Side-chain swaps in an antibody Fv against universal stress protein G

The target was bacterial universal stress protein G, whose residues appear without a prefix: MYKTIIMPVDVFEMELSDKAIRHAEFLAQQDGVIHLLHVLPGSASMSLHRFAADVRRFEEHLQHEAETRLQTMVGHFSIDPSRIKTHVRFGSVRDVVNEMAKSWMRMSW

The starting binder, with heavy (H:) and light (L:) chains each numbered sequentially, was: VH: QVQLVQSGAEVKKPGASVKVSCKASGYIVIFYYMHWVRQAPGQGLEWMGRISIYLGKIKYAPRLQDRVTMTRDTSTSTVYMELSSLRSEDTAVYYCARTDVNLESDYWGQGTTVTVSS VL: DVVMTQSPLSLPVTLGQPASISCKSSQSLLNLLNEMLLHWFQQRPGQSPRRLIYKASNRASGVPDRFSGSGSGTDFTLKISRVEAEDVGVYYCMQSLKSPPTFGQGTRLEIK

Co-folded model of the target and the binder:
Amino acid sequence: MYKTIIMPVDVFEMELSDKAIRHAEFLAQQDGVIHLLHVLPGSASMSLHRFAADVRRFEEHLQHEAETRLQTMVGHFSIDPSRIKTHVRFGSVRDVVNEMAKSWMRMSW
Amino acid sequence: QVQLVQSGAEVKKPGASVKVSCKASGYIVIFYYMHWVRQAPGQGLEWMGRISIYLGKIKYAPRLQDRVTMTRDTSTSTVYMELSSLRSEDTAVYYCARTDVNLESDYWGQGTTVTVSS
Amino acid sequence: DVVMTQSPLSLPVTLGQPASISCKSSQSLLNLLNEMLLHWFQQRPGQSPRRLIYKASNRASGVPDRFSGSGSGTDFTLKISRVEAEDVGVYYCMQSLKSPPTFGQGTRLEIK
Repeated sequence: MYKTIIMPVDVFEMELSDKAIRHAEFLAQQDGVIHLLHVLPGSASMSLHRFAADVRRFEEHLQHEAETRLQTMVGHFSIDPSRIKTHVRFGSVRDVVNEMAKSWMRMSW
Repeated sequence: QVQLVQSGAEVKKPGASVKVSCKASGYIVIFYYMHWVRQAPGQGLEWMGRISIYLGKIKYAPRLQDRVTMTRDTSTSTVYMELSSLRSEDTAVYYCARTDVNLESDYWGQGTTVTVSS
Repeated sequence: DVVMTQSPLSLPVTLGQPASISCKSSQSLLNLLNEMLLHWFQQRPGQSPRRLIYKASNRASGVPDRFSGSGSGTDFTLKISRVEAEDVGVYYCMQSLKSPPTFGQGTRLEIK
């Protein structure tokens, strides 16, 4: 069974070091897959209901921007790009990571 | 139209605190940062810190982190900067400024003069 | 902190003539997205600053095309192709790559 590495990144703060990239590649070894994950907080917890249409458009823009930035960051890895998957999600990092891990366990069965 | 309106000028004694407000109007719901920047008389610009309104994250300049606190009130679209243990070198015009995530645009408040004298 | 050094600090210019301001950083301002996080601001007398150029070479909305930015790495330039009376003020470069963001000393542009 190959390793699956979830690597949360903040593409708007640009907090991704070469050391972190090399470490993720080491953990993935020869056949593992690296999942670059950016998590946006979402608007549900902010009581912005009266601005819902504006918030949706804004979050769609942020999601697209984050997707683009993640794809650009793939180029800084030395492993085959096909072994790197990018994800943009809404929620908390902890919850999103847990849901991603559970999802892979279900697909294994 | 986006406007940032700051609270009025303040005169303080050394050792006191000051709290400056910055109210946003124009109902632009964007993903942005609110910064505080100060300018001593006849001098250049110094970044003090920022708050990410959407993300709720705060970062302070290391020189000031022990004395500065930034807060927000989303219900009134207002951010606050409080500077404690004031010294004469804190005499400056204090600006709030809003930037978007791509840094393509900014909006600045009118400035708030804070004078620290004994 | 990243040190930003501007030259000249005082720049008298004849109306209609070009102006050029240099900004040098103590380290490269290139990020992982291949963006140069160097920005230029204008402060007219008695006014708040405003952004002119973002990411080295992009004009902010509403900025006249006589303003242009160039440079890469550690060396950056702001150019005004034809100085107008309204261009009087102080110009600052600023880096946003490393926290804290830092400004240059400012360049005072004046009409001769």

Every structure and every effect on binding described here was predicted by computer rather than measured.

The first candidate carried L:N31→Y, replacing an asparagine that rested against M14. With this swap, the binder was predicted to grip the target far worse than the starting design. It could not be placed reliably on the target, so crowding by the larger ring was only a possible explanation.

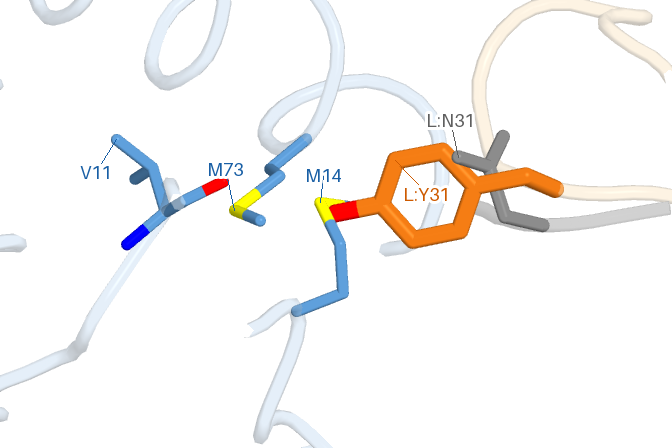
L:N31→Y laid onto the starting pose near V11, M14 and M73, with the old side chain gray, the new one orange and target residues blue. In every panel, a dashed line is a polar contact in that particular model; the text goes by what most predictions agree on, which may be fewer bonds.

The next candidate combined H:N102→L and L:L32→Q. The asparagine had hydrogen-bonded to R69, while the leucine lay against L16 and H76 and bonded to H76 through its backbone. In predicted binding, the variant was severely impaired and was set aside. No dependable pose emerged. Losing either a polar partner for R69 or nonpolar contact with L16 could have been responsible.

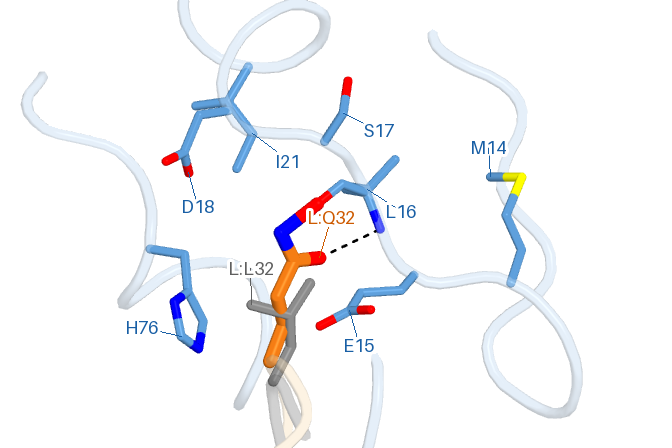
L:L32→Q beside target residues M14, L16 and H76.

H:F31→M replaced a ring that touched the helical residues F58 and L62. This binder was predicted to be tighter than the start and became the running best. Methionine kept only F58, while H:Y33 lost its hydrogen bond to E13 and L:N31 lost contact with M14. These contacts did not explain the gain.

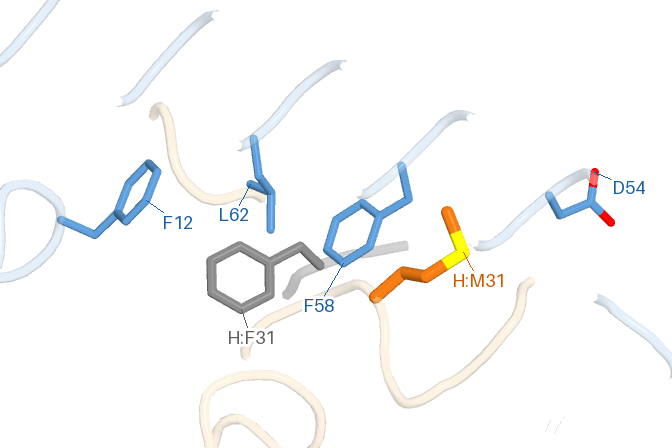
H:F31→M near target residues D54, F58 and L62.

L:L32→F changed the leucine that now touched M14, L16 and H76. The swap seemed to leave predicted affinity intact and was not kept. Phenylalanine traded M14 for M73 but preserved L16, H76 and the backbone hydrogen bond. Elsewhere, H:Y33 regained E13 and L:L33 lost M14. The site apparently accepted either nonpolar side chain.

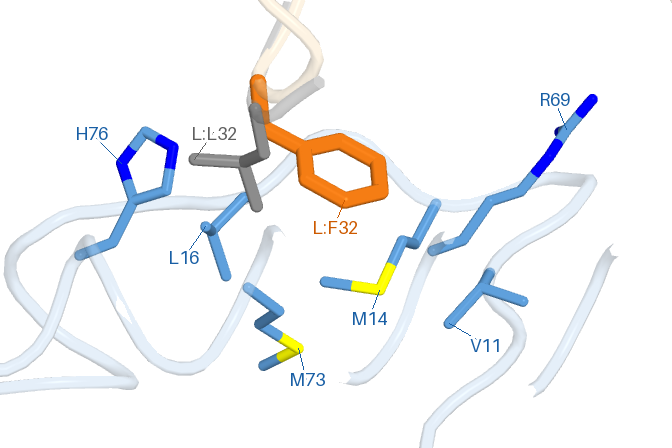
L:L32→F among target residues M14, L16, M73 and H76.

H:I28→N came together with L:S99→Y. The isoleucine had leaned on F51 and D54, and the serine had no lasting target contact. Edited this way, the binder was expected to bind much more strongly, and both swaps were carried forward. H:N28 hydrogen-bonded to the target backbone at L48 and R50 and touched F51 and V55, whereas L:Y99 only grazed E15. H:I30 shifted from L48 to V55, and H:Y32 met F58. A small amide suits exposed loop backbone, which made those bonds a plausible cause, although neither swap was tested alone.

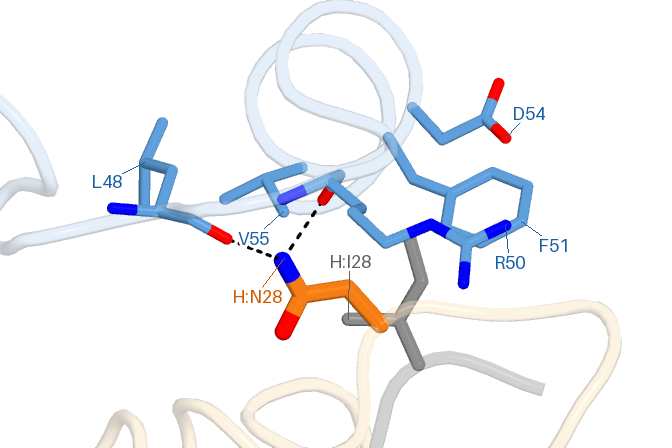
H:I28→N with target residues L48, R50, F51, D54 and V55.

H:R50→T replaced an arginine that formed a salt bridge with E13. With threonine, the modelled binder gripped the target about as well as the running best, which stayed in place. The new residue made no persistent contact, but H:K57 formed its own bridge to E13, perhaps compensating. L:K98 also reached E15, and L:K55 no longer sat near the similarly charged R69.

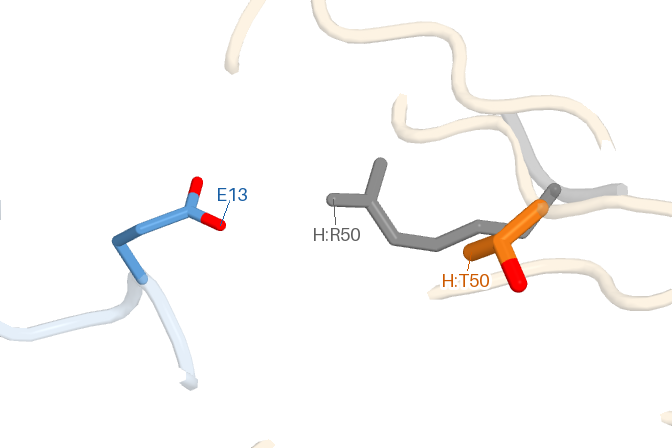
H:R50→T and target residue E13.

H:M31→F restored the ring where methionine now touched D54, V55 and F58. Computed binding was impaired, so methionine stayed. Phenylalanine reached the same residues, but H:N28 lost its backbone hydrogen bonds and its contact with F51. Methionine had now been favored in both backgrounds, possibly because a flexible chain fitted more easily against this helix.

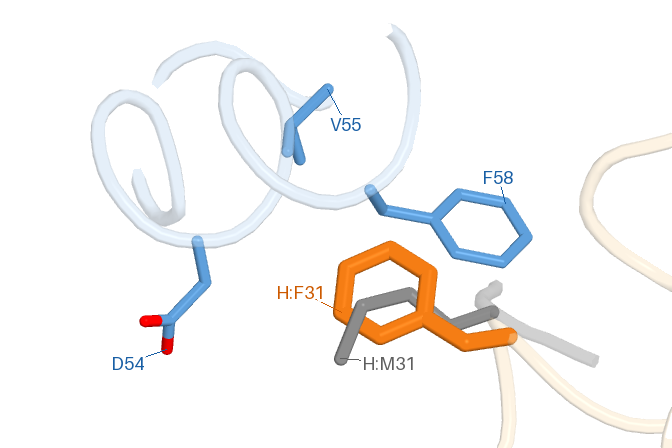
H:M31→F beside target residues D54, V55 and F58.

Another candidate paired H:Y32→R with H:K57→T. The tyrosine had rested on F58, and the lysine had formed a salt bridge with D10. The prediction was a far looser binder than the running best, with no trustworthy pose. Placing a charge beside an aromatic patch and removing a charge pair were both plausible costs, but they could not be separated.

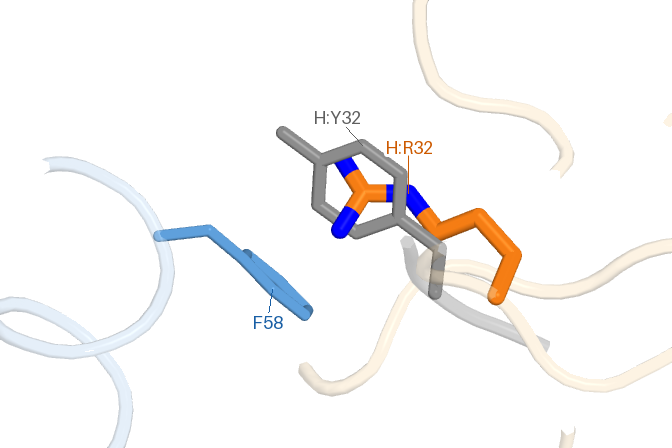
H:Y32→R next to target residue F58.

H:Y54→D replaced a tyrosine that contacted P41, G42, S43, M46, F58, E59 and L62 and hydrogen-bonded to E59 and the G42 backbone. The swap appeared to diminish predicted affinity sharply and was dropped. The binder's position became uncertain. Aspartate was probably too short to fill this site, and its charge may have repelled E59.

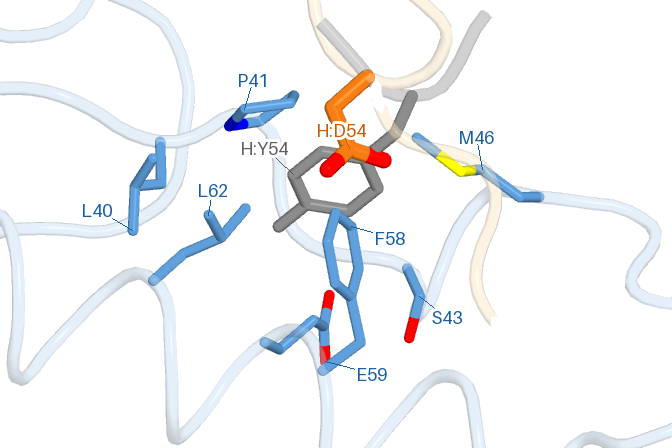
H:Y54→D laid onto the earlier pose among target residues P41, M46, F58, E59 and L62.

L:N34→D altered an asparagine that only brushed T72 and H76. So edited, the binder was expected to bind about as strongly, and the running best stood. Aspartate gained a hydrogen bond to H76, whose benefit may have been offset by the cost of stripping water from a charged group.

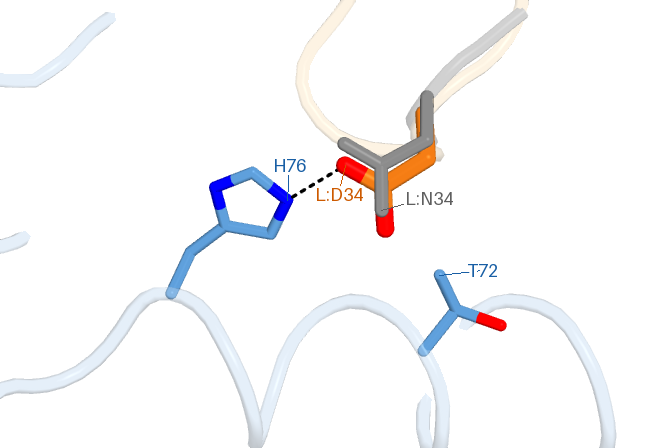
L:N34→D near target residues T72 and H76.

L:L33→V was tried with L:K98→Y. The leucine had lain against R69 and T72, and the lysine had skimmed E15. With these swaps, the binder was predicted to grip far worse, and neither was kept. Valine retained both partners, tyrosine settled against E15, and L:E35 gained a salt bridge with R69. However, H:N28 lost V55 and its bonds to the target backbone, suggesting that light-chain changes could disturb the heavy chain's fit.

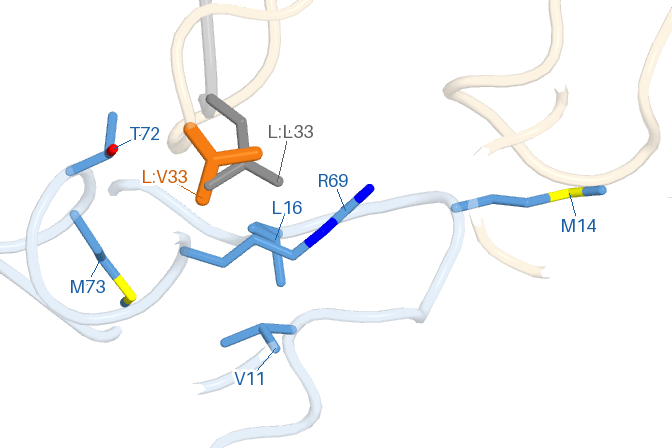
L:L33→V among target residues M14, R69, T72 and M73.

H:V101→W enlarged a residue that touched F12 and L62 and hydrogen-bonded through its backbone to R69. Modelled binding was greatly impaired, so valine remained. Tryptophan added F58 but lost the R69 bond, and H:N28 again let go of the target backbone and V55. The bulky ring probably shifted the binder, costing more than its extra contact returned.

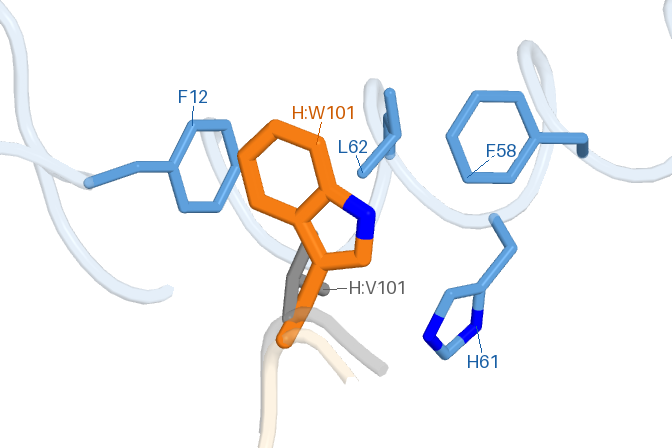
H:V101→W with target residues F12, F58, H61 and L62.

H:L55→F replaced a leucine in marginal contact with L40 and P41. This candidate was predicted to be on par with the running best and was not adopted. The ring pressed against F12, L40, P41 and L62, while H:Y54 lost S43. The contacts did not make clear why broader packing brought no benefit.

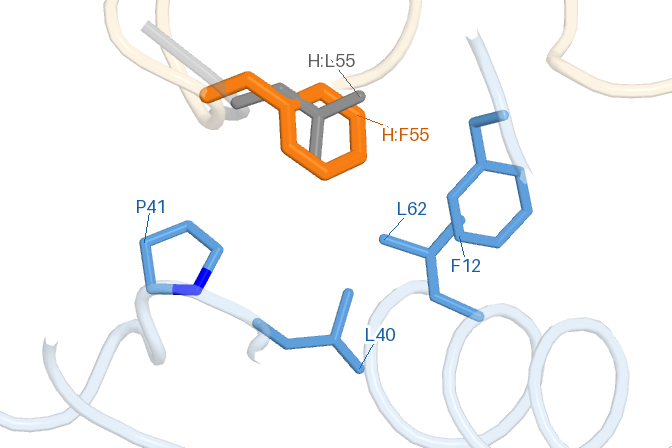
H:L55→F among target residues F12, L40, P41 and L62.

H:L55→M was combined with L:N34→Y. The leucine had scarcely reached L40 and P41, and the asparagine had only brushed T72 and H76. The pair seemed to enhance predicted affinity and gave the new running best. Methionine lay against F12 and L62, while tyrosine covered T72 and H76 and hydrogen-bonded to H76. Both plausibly filled loosely occupied space, but neither could be credited alone.

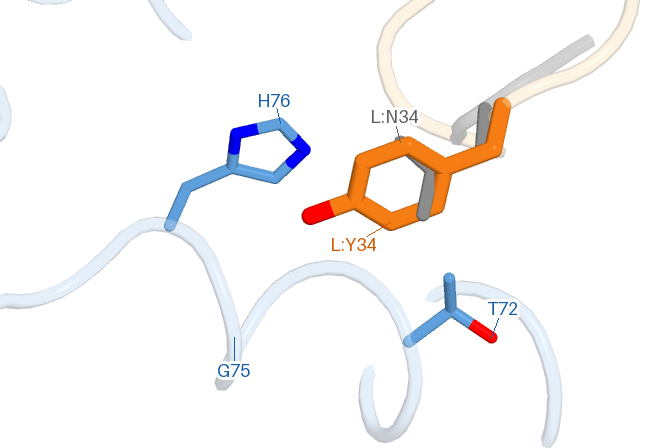
L:N34→Y beside target residues T72, G75 and H76.

H:Y32→W and H:Y54→V changed, respectively, the tyrosine on F58 and the tyrosine spanning the P41 loop and the E59 helix. With these edits, the binder was expected to bind much less strongly than the running best, and no reliable pose was found. Valine could supply neither the reach nor the hydroxyl of H:Y54, echoing the aspartate swap, although tryptophan's bulk may also have mattered.

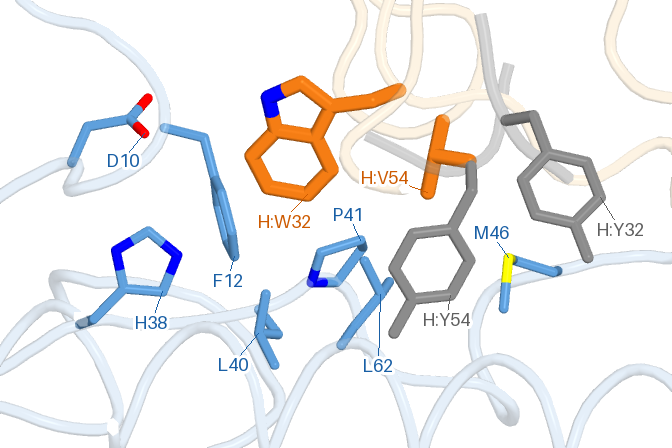
H:Y54→V and H:Y32→W with target residues including F12, P41, M46 and L62.

The best design overall carried H:I28→N, H:F31→M, H:L55→M, L:N34→Y and L:S99→Y, and was predicted to bind far better than the start, with a confidently modelled interface.

Its sequence was: VH: QVQLVQSGAEVKKPGASVKVSCKASGYNVIMYYMHWVRQAPGQGLEWMGRISIYMGKIKYAPRLQDRVTMTRDTSTSTVYMELSSLRSEDTAVYYCARTDVNLESDYWGQGTTVTVSS VL: DVVMTQSPLSLPVTLGQPASISCKSSQSLLNLLYEMLLHWFQQRPGQSPRRLIYKASNRASGVPDRFSGSGSGTDFTLKISRVEAEDVGVYYCMQSLKYPPTFGQGTRLEIK

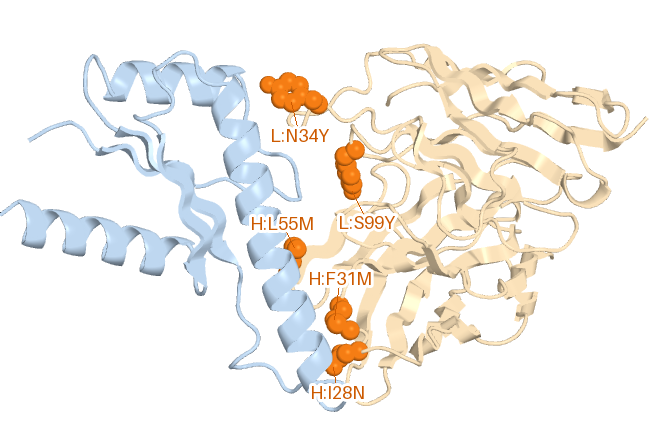
The whole final complex, with the target pale blue, the binder pale orange and side chains that differ from the start as orange spheres.

In the heavy chain, the predictions favored tyrosine at H:54 for both packing and hydrogen bonds, flexible methionine over phenylalanine at H:31, and compact valine over tryptophan at H:101. They also favored designs in which the amide of H:N28 bonded to the target backbone at L48 and R50, since several weaker candidates lost those bonds. Methionine at H:55 and tyrosine at L:34 helped as a pair, reaching the nonpolar F12 and L62 patch and the H76 helix. Position L:32 accepted leucine or phenylalanine, and the H:R50 salt bridge was dispensable when H:K57 could reach E13.

The predictions argued against a large ring at L:31 or H:101 and against shortening H:Y54. Less certainly, because the evidence came from paired swaps, they favored keeping H:Y32 on F58, H:K57 opposite D10, H:N102 bonded to R69, and sizeable nonpolar side chains at L:32 and L:33. Bulk that added contacts at the expense of existing hydrogen bonds was best avoided.